# Substitutions in a nanobody against an Actinomycetota DUF4242 protein

The target was a DUF4242 domain-containing protein from Actinomycetota.

Target sequence: MPIFMVEREFADELDLDNETVRLIEEYNLEREIKWLTSFLSADKKKTYCLYEADNVEVLRRHAADLGLPADTIIQVDEFVR

Starting nanobody, numbered sequentially along the chain: AVQLQASGGGFVQPGGSLRLSCAASGFTIDIDPMNWFRQAPGKEREFVSEIQVVLKKTYYADSVKGRFTISRDNSKNTVYLQMNSLRAEDTATYYCAKPAASYDGEVIYDYWGQGTQVTVSS

Predicted complex (target, then binder):
């Protein structure tokens, strides 16, 4: 399955409580989206999230269904060190 | 089957209040955004309000800001629109909807309730 990086920019500092994270995980499981990892910028207003999903359109629906921005979506591959 | 049922419309004088309800069935409203739209005769359907769960934010059209309030009750699987200080120009059929996808900056709504009529007249 391809890997995508989704960049999201928020108007305010992002703070997700445990209940909200659990609901997002349930959504992802139902849609066969693998949430690999997320990075949060130092000012807490940007995320860089990595997913495995069938295609970019799955991630555009994901963003719409969760009410999240998806400013940039690019396909990426793991780079070995 | 996924369904949205809007209710609570009626006749009211200018300055009056109504509360609309949108009951969901066939799914839970615990994460998805929910929207209200309205359509007056001879006009295009227009955005009224949105409530977002993940970001814990609400949005309103400029024409209704300060007068309308959107809210949720997850235990009843229902979204509400409290409409205060109603004006004649608020007369319309009100619909609730659920977003489904964004394509090229356009949001697609897959699920629509039956509308409920709001009539504001002196």
């Amino acid at each position: 399955m391809p890997i995508f990086m989704v960049e999201r920019e928020f108007a305010d500092e992002l703070d997700l409580d445990n209940e909200t994270v659990r609901l997002i995980e349930e959504y992802n499981l139902e849609r066969e989206i693998k949430w690999l990892t997320s990075f949060l910028s130092a000012d807490k207003k940007k995320t860089y999230c990595l997913y495995e999903a069938d295609n970019v359109e799955v991630l555009r629906r994901h963003a719409a269904d969760l009410g999240l921005p998806a400013d940039t979506i690019i396909q990426v591959d793991e780079f070995v060190r | 089957a996924v369904q949205l049922q809007a209710s609570g419309g009626g006749f009211v004088q200018p300055g009056g209040s109504l509360r609309l309800s949108c009951a969901a069935s066939g799914f839970t409203i615990d994460i998805d955004p929910m929207n209200w739209f309205r359509q007056a005769p001879g006009k295009e359907r227009e955005f009224v309000s949105e409530i977002q769960v993940v970001l814990k934010k609400t949005y309103y059209a400029d024409s209704v800001k300060g007068r309308f309030t959107i809210s949720r009750d997850n235990s009843k699987n229902t979204v509400y629109l409290q409409m205060n200080s109603l004006r004649a120009e608020d007369t319309a059929t009100y619909y609730c909807a659920k977003p489904a996808a964004s394509y090229d900056g356009e949001v697609i709504y897959d699920y629509w309730g039956q509308g409920t009529q709001v009539t504001v007249s002196s």

All structures and binding effects below are model predictions, and experiments might show something different.

## The CDR2 tip and target Phe10

The first mutant carried p.Leu55Phe, replacing a CDR2 leucine that rested against target Phe10 and Leu68. It ranked lower than the starting nanobody, which remained the working design. The mutant could not be placed reliably on the target, so its contacts are unknown. Both side chains are hydrophobic, which suggests that the size or flat shape of the ring was the difficulty.

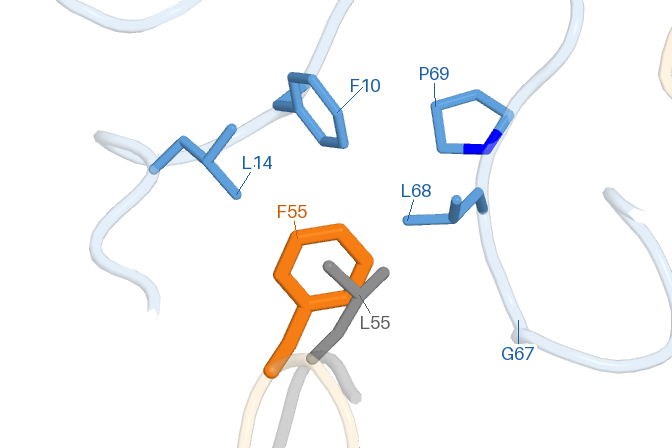
Close-up of p.Leu55Phe, with the old side chain in gray, the new one in orange and target residues, including Phe10 and Leu68, in blue. Each close-up shows one of several predicted models, with close polar atoms joined by dashes; the text counts only contacts that most of the models share.

## CDR3 along the target helix around Arg60

In CDR3, p.Tyr103Leu replaced a tyrosine that only grazed target Glu57. The substitution was predicted to be tolerated, with no clear change, and was not kept. Leucine made similarly faint contact with target Arg60, so one marginal interaction had probably been exchanged for another.

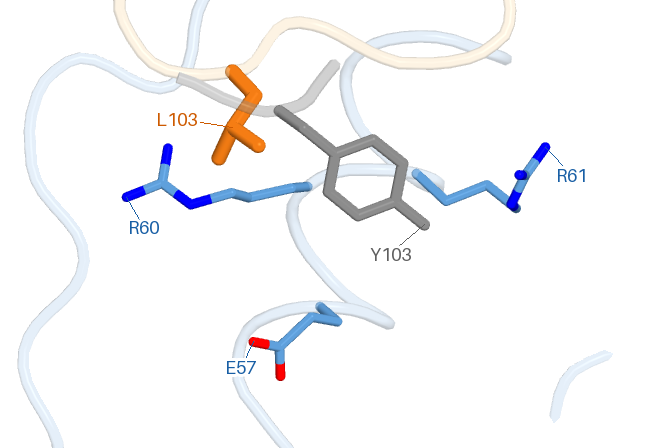
The p.Tyr103Leu substitution beside target Glu57, Arg60 and Arg61.

Nearby, p.Ala100Ser added a hydroxyl to a residue whose backbone hydrogen-bonded to target Arg61. The modelled interface improved, and this mutant became the working design. Ser100 made the same backbone bond, so its own contacts did not explain the gain. A small polar side chain may suit these charged surroundings or favor a useful loop conformation.

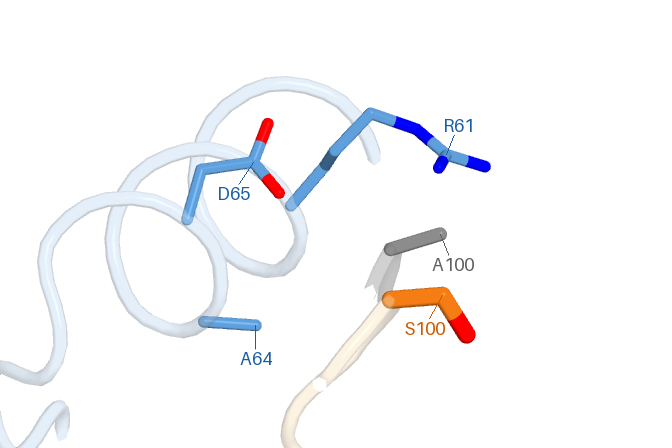
The p.Ala100Ser substitution with target Arg61, Ala64 and Asp65.

With Ser100 in place, binder Tyr103 lay against target Glu57 and Arg60, and p.Tyr103Gly removed its side chain entirely. This mutant was predicted to bind more weakly and was set aside. Glycine only brushed Glu57, and although binder Ala101 gained contact with Arg60, binder Pro99 came away from target Ala64. In this background, the loop apparently found no adequate replacement for the lost packing.

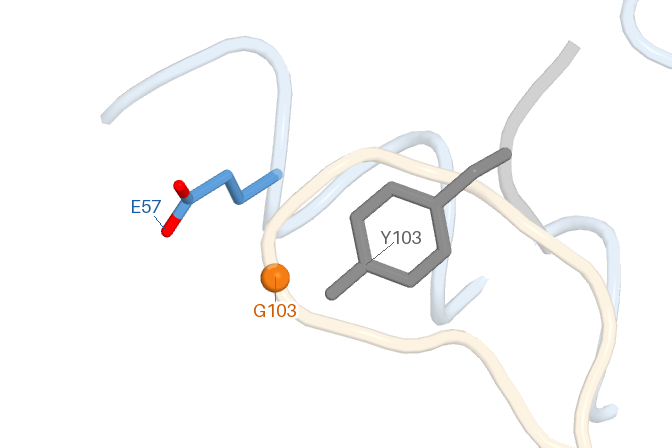
The p.Tyr103Gly substitution near target Glu57, with the old binder laid onto the new pose.

## Around target Asp65, Gly67 and Leu68

The CDR1 substitution p.Asp32Phe replaced an aspartate that sat close to another negative charge, target Asp65. The mutant ranked about the same, so Asp32 stayed. Phenylalanine lay against target Tyr27 and Asp65. Removing a repulsion while adding packing looks attractive, but the repulsion may have been mild, or covering a carboxylate with a nonpolar ring may have offset the benefit.

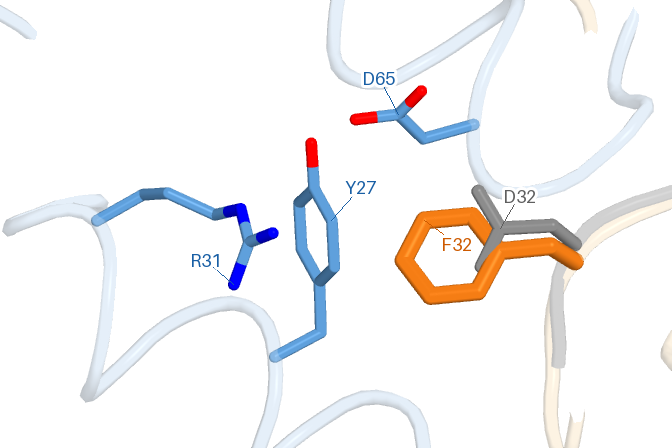
Target Tyr27, Arg31 and Asp65 around p.Asp32Phe.

Back in CDR2, p.Leu55Tyr put a phenol ring in place of the leucine touching target Phe10 and Leu68. It was predicted to be severely damaging, and leucine was retained. No dependable bound arrangement emerged for inspection. Together with the phenylalanine result, this suggested that the patch prefers a compact aliphatic group to a ring, with tyrosine's hydroxyl perhaps adding a cost of burial.

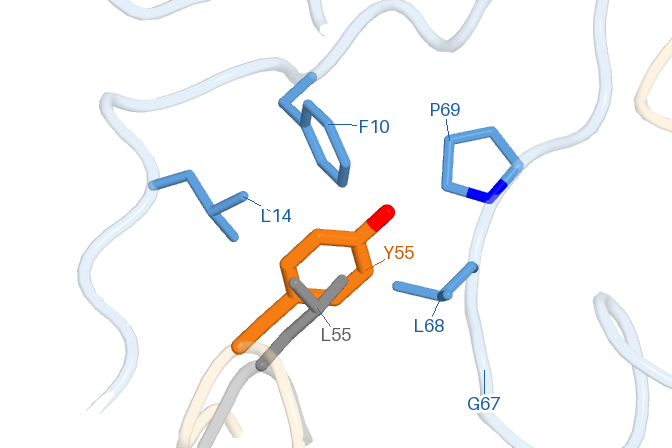
Close-up of p.Leu55Tyr among target residues including Phe10, Leu14 and Leu68.

Binder Lys98 in CDR3 formed a salt bridge with target Asp65, and p.Lys98Asn exchanged it for a shorter, neutral amide. The mutant ranked far lower and was dropped. Its position on the target was too uncertain to read contacts from. Asparagine has neither the charge nor the reach of lysine, making loss of the salt bridge the likely cause.

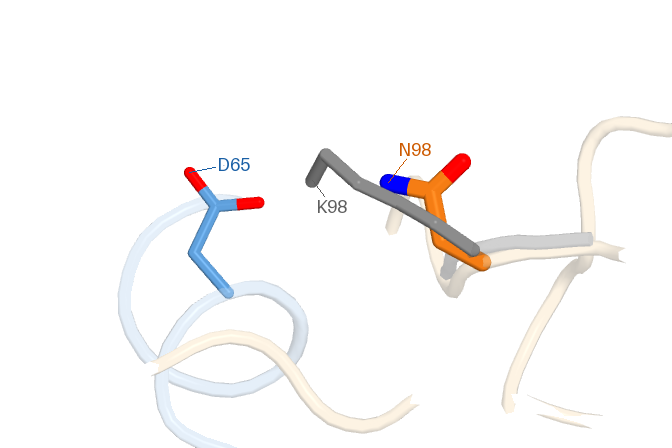
The p.Lys98Asn substitution opposite target Asp65.

With p.Gln52Asn, a CDR2 glutamine that scarcely reached target Gly67 was shortened by a methylene group. This mutant was predicted to bind more tightly, and Asn52 joined Ser100 in the working design. The asparagine hydrogen-bonded to the backbone of Gly67. Glycine leaves its main chain accessible, and the shorter amide presumably met it at a better angle, with less flexibility to give up.

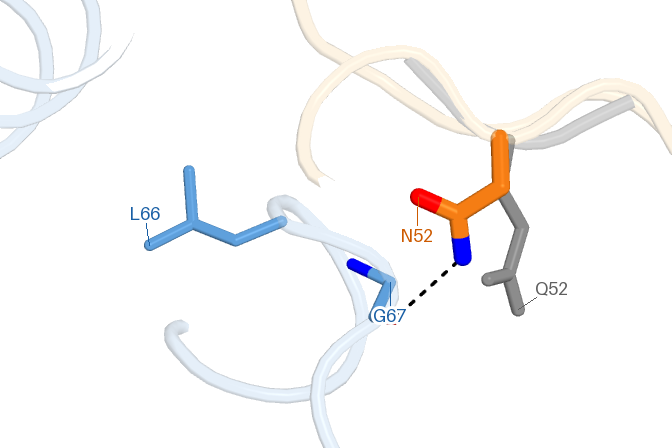
Target Leu66 and Gly67 beside p.Gln52Asn.

The substitution p.Asp32His again removed the binder's negative charge next to target Asp65. The modelled interface was about as good as before, and the working design kept aspartate. Histidine touched target Tyr27 and Asp65 and hydrogen-bonded to the latter's backbone, while binder Tyr103 gained packing against target Glu57. However, binder Ile31 lost target Ile24, and binder Ser102 lost target Ala63 and Ala64. The gains and losses may have cancelled out.

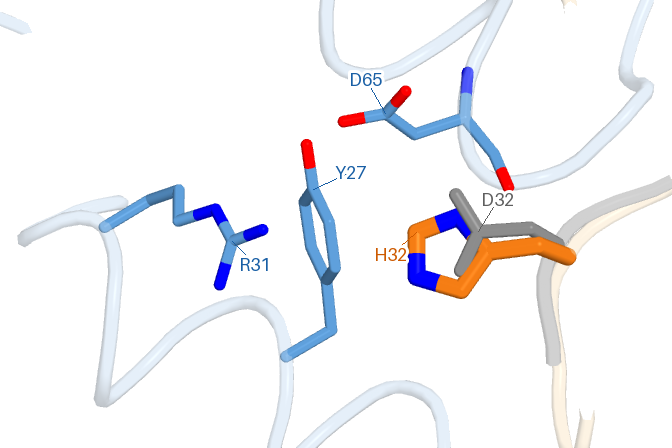
Close-up of p.Asp32His with target Tyr27, Arg31 and Asp65.

In p.Lys98Thr, a small branched residue replaced the lysine paired with target Asp65. Weaker binding was predicted, so lysine stayed. Threonine made no lasting contact with the target, and binder Ser102 no longer rested on target Ala63 and Ala64. The penalty was smaller than with asparagine, but both results pointed to a need for a long, positively charged side chain here.

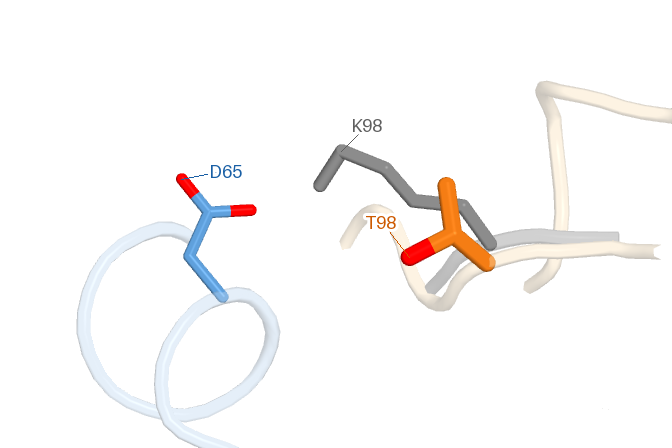
The p.Lys98Thr substitution and target Asp65.

## The surface from target Arg60 to Ala70

Binder Ala101 made only light contact with target Arg60, Arg61 and Ala64, and p.Ala101Leu enlarged it. The modelled interface deteriorated sharply, and the substitution was discarded. Leucine did press against those residues, and binder Lys56 gained packing against target Asp17. Yet the salt bridge from binder Lys98 to target Asp65 disappeared, as did the contact of binder Pro99 with Ala64 and the hydrogen bond from Lys56 to target Thr20. The added bulk probably propped CDR3 away from the helix at the expense of more valuable interactions.

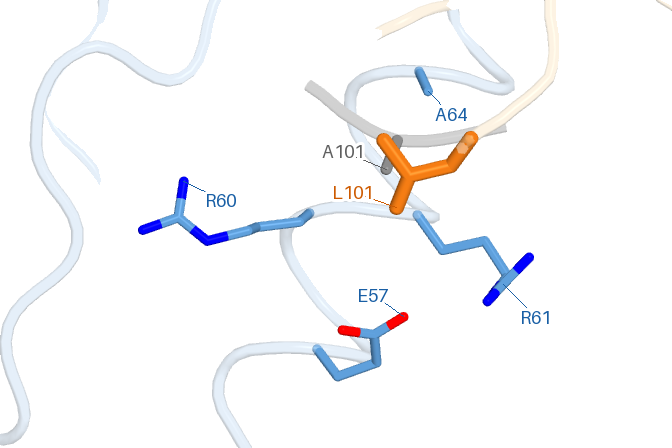
Target Glu57, Arg60, Arg61 and Ala64 around p.Ala101Leu.

One position along, p.Ser102Val replaced a serine that lay on target Ala63 and Ala64 and hydrogen-bonded through its backbone to target Arg60. The change was predicted to be advantageous, and Val102 entered the working design. Valine preserved the alanine contacts and the bond between the two backbones, though other hydrogen bonding to Arg60 was lost. It also reached target Ala70, while binder Ala101 settled against Arg60. A patch lined with methyl groups plausibly suits a small hydrophobic side chain better than a hydroxyl.

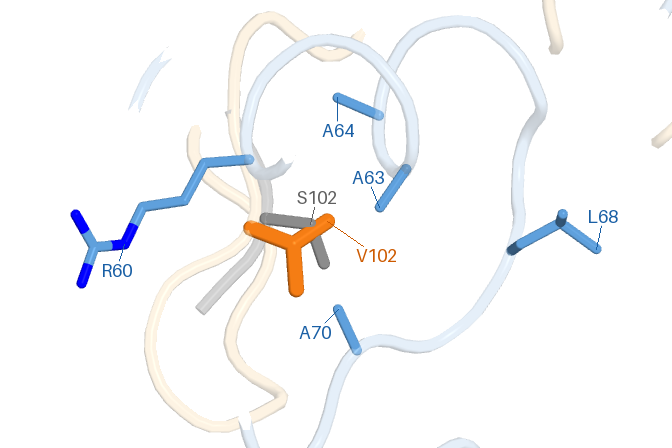
The p.Ser102Val substitution with target Arg60, Ala63, Ala64, Leu68 and Ala70.

In CDR2, p.Asn52Tyr exchanged the amide bonded to the backbone of target Gly67 for an aromatic ring. This mutant ranked lower, leaving Asn52 in place. Tyrosine leaned on Gly67 without the hydrogen bond, and binder Val54 lost contact with target Leu68. An added bond from the backbone of binder Val102 to target Arg60 evidently did not compensate. As the comparison with glutamine had suggested, a well-placed polar group seemed to matter more here than size.

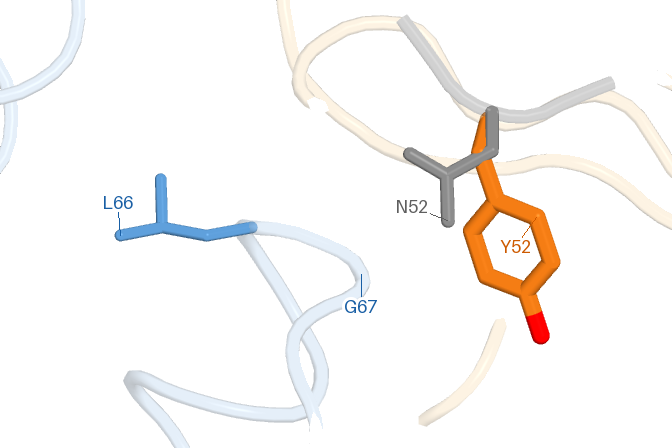
Close-up of p.Asn52Tyr next to target Leu66 and Gly67.

The substitution p.Val102Ile lengthened the valine that covered target Ala63, Ala64 and Ala70 and shared a backbone bond with target Arg60. Predicted binding hardly changed, and valine was kept. Isoleucine held those interactions except for Ala70. Elsewhere, binder Tyr103 gained packing against target Glu57, and binder Asp30 approached the like charge of target Glu26. The site appeared to accept either branched hydrophobic residue, with no reward for the extra carbon.

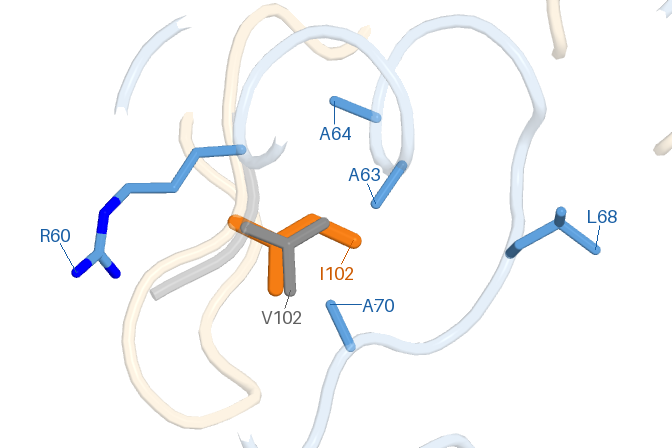
Target Arg60, Ala63, Ala64, Leu68 and Ala70 around p.Val102Ile.

Binder Pro99 sat against target Ala64, and p.Pro99Phe replaced it with a large aromatic residue. The mutant was predicted to bind much more weakly and was not carried forward. Phenylalanine found no stable partner on the target. Binder Ala101 lost its contact with target Arg60, and binder Lys56 its hydrogen bond to target Thr20. In CDR1, Pro33 gained contact with target Leu66, and Asp32 moved away from target Asp65. Such scattered changes suggested that proline's compact, rigid ring helped shape CDR3 and seat the whole nanobody.

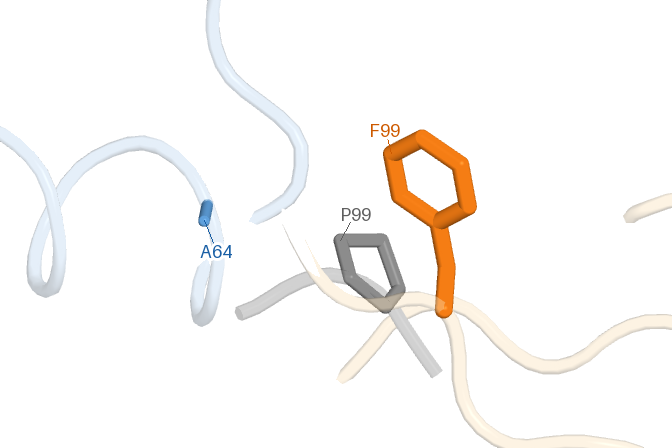
The p.Pro99Phe substitution beside target Ala64.

## The patch around target Thr20 and Leu66

In p.Val54Tyr, tyrosine replaced the CDR2 valine nestled among target Thr20, Leu66 and Leu68. The modelled interface deteriorated greatly, so valine remained. The ring kept the two leucines and reached target Leu16 and Ile24 instead of Thr20. Binder Asp30 gained contact with target Leu23, and binder Lys56 traded its hydrogen bond to Thr20 for one to the backbone of target Asp15. Meanwhile, binder Leu55 lost Leu68. The ring was probably too large to fit without displacing its CDR2 neighbors, whatever new surface it touched.

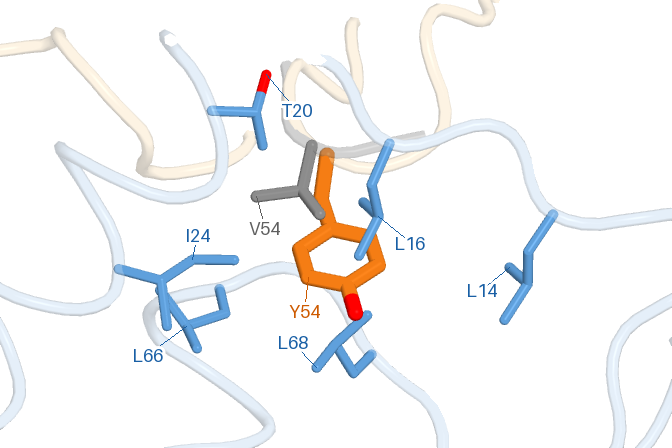
Close-up of p.Val54Tyr among target residues including Leu16, Thr20, Ile24, Leu66 and Leu68.

## The CDR3 edge at target Glu57

The substitution p.Tyr103Gly was then made in the background containing Asn52 and Val102, where the tyrosine hydrogen-bonded to target Glu57 and lay against target Arg60. This time the mutant ranked about level with the working design, and it was not adopted. Glycine only skimmed target Arg60 and Ala70, binder Val102 lost Ala70, and binder Lys56 lost its bond to target Thr20. However, the backbone of binder Asp104 formed a hydrogen bond with that of Ala70. That bond, not gained in the earlier glycine mutant, may explain why the same substitution cost less here.

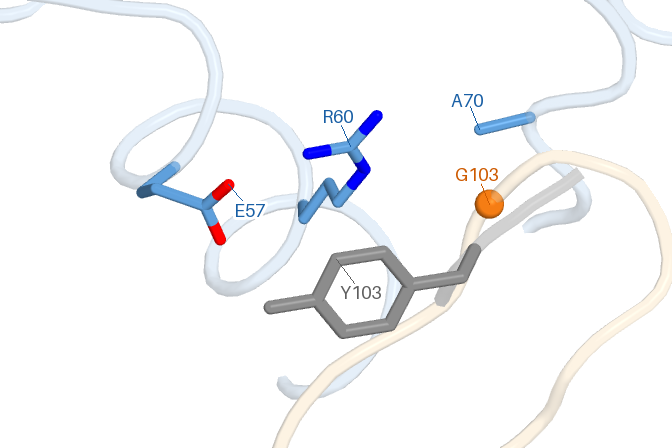
The p.Tyr103Gly substitution with target Glu57, Arg60 and Ala70.

With p.Tyr103Asn, a small amide replaced the same tyrosine at target Glu57 and Arg60. It was predicted to be tolerated without clear benefit, and tyrosine stayed. Asparagine both touched Arg60 and hydrogen-bonded to it, which plausibly made up for the missing bond to Glu57.

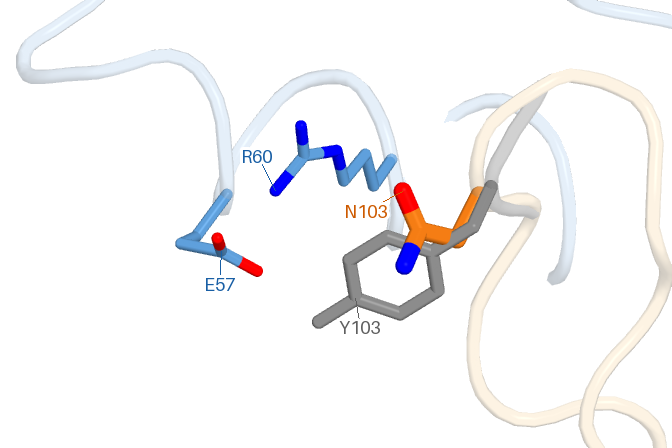
Target Glu57 and Arg60 beside p.Tyr103Asn.

## The whole interface

The best design overall carried p.Gln52Asn + p.Ala100Ser + p.Ser102Val. It ranked far higher than the starting nanobody, and its interface was predicted with confidence.

Final sequence: AVQLQASGGGFVQPGGSLRLSCAASGFTIDIDPMNWFRQAPGKEREFVSEINVVLKKTYYADSVKGRFTISRDNSKNTVYLQMNSLRAEDTATYYCAKPSAVYDGEVIYDYWGQGTQVTVSS

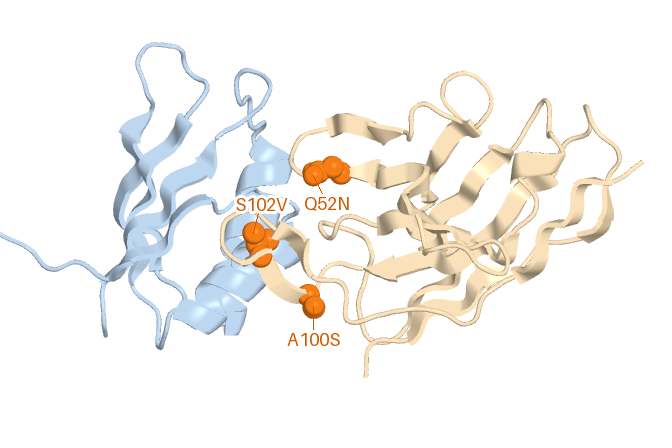
The final complex, with the target in pale blue, the binder in pale orange and the side chains that differ from the start as orange spheres.

The predictions favored compact aliphatic side chains on this target's hydrophobic patches: binder Val54 against target Thr20, Leu66 and Leu68, binder Leu55 against target Phe10 and Leu68, and valine or isoleucine at binder position 102 over target Ala63 and Ala64. The best-supported polar features were binder Lys98, paired with target Asp65, and binder Asn52, bonded to the backbone of target Gly67. Along the target helix, the preferred CDR3 stretch was small and partly rigid, with Pro99, Ser100 and Ala101.

Binder Ile31 also lay on target Leu23, Ile24 and Leu66, while binder Lys56 and Lys57 formed salt bridges with target Asp17 and Asp12, respectively, although these positions were never varied. Binder positions 32 and 103 accepted quite different side chains without gain, with glycine at 103 tolerated in only one of two backgrounds.

The predictions argued against aromatic rings at binder positions 52, 54, 55 and 99, leucine-sized bulk at 101, and short neutral residues at 98. They favored modest changes that refined the local fit while leaving the Asp65 salt bridge and the neighboring packing intact.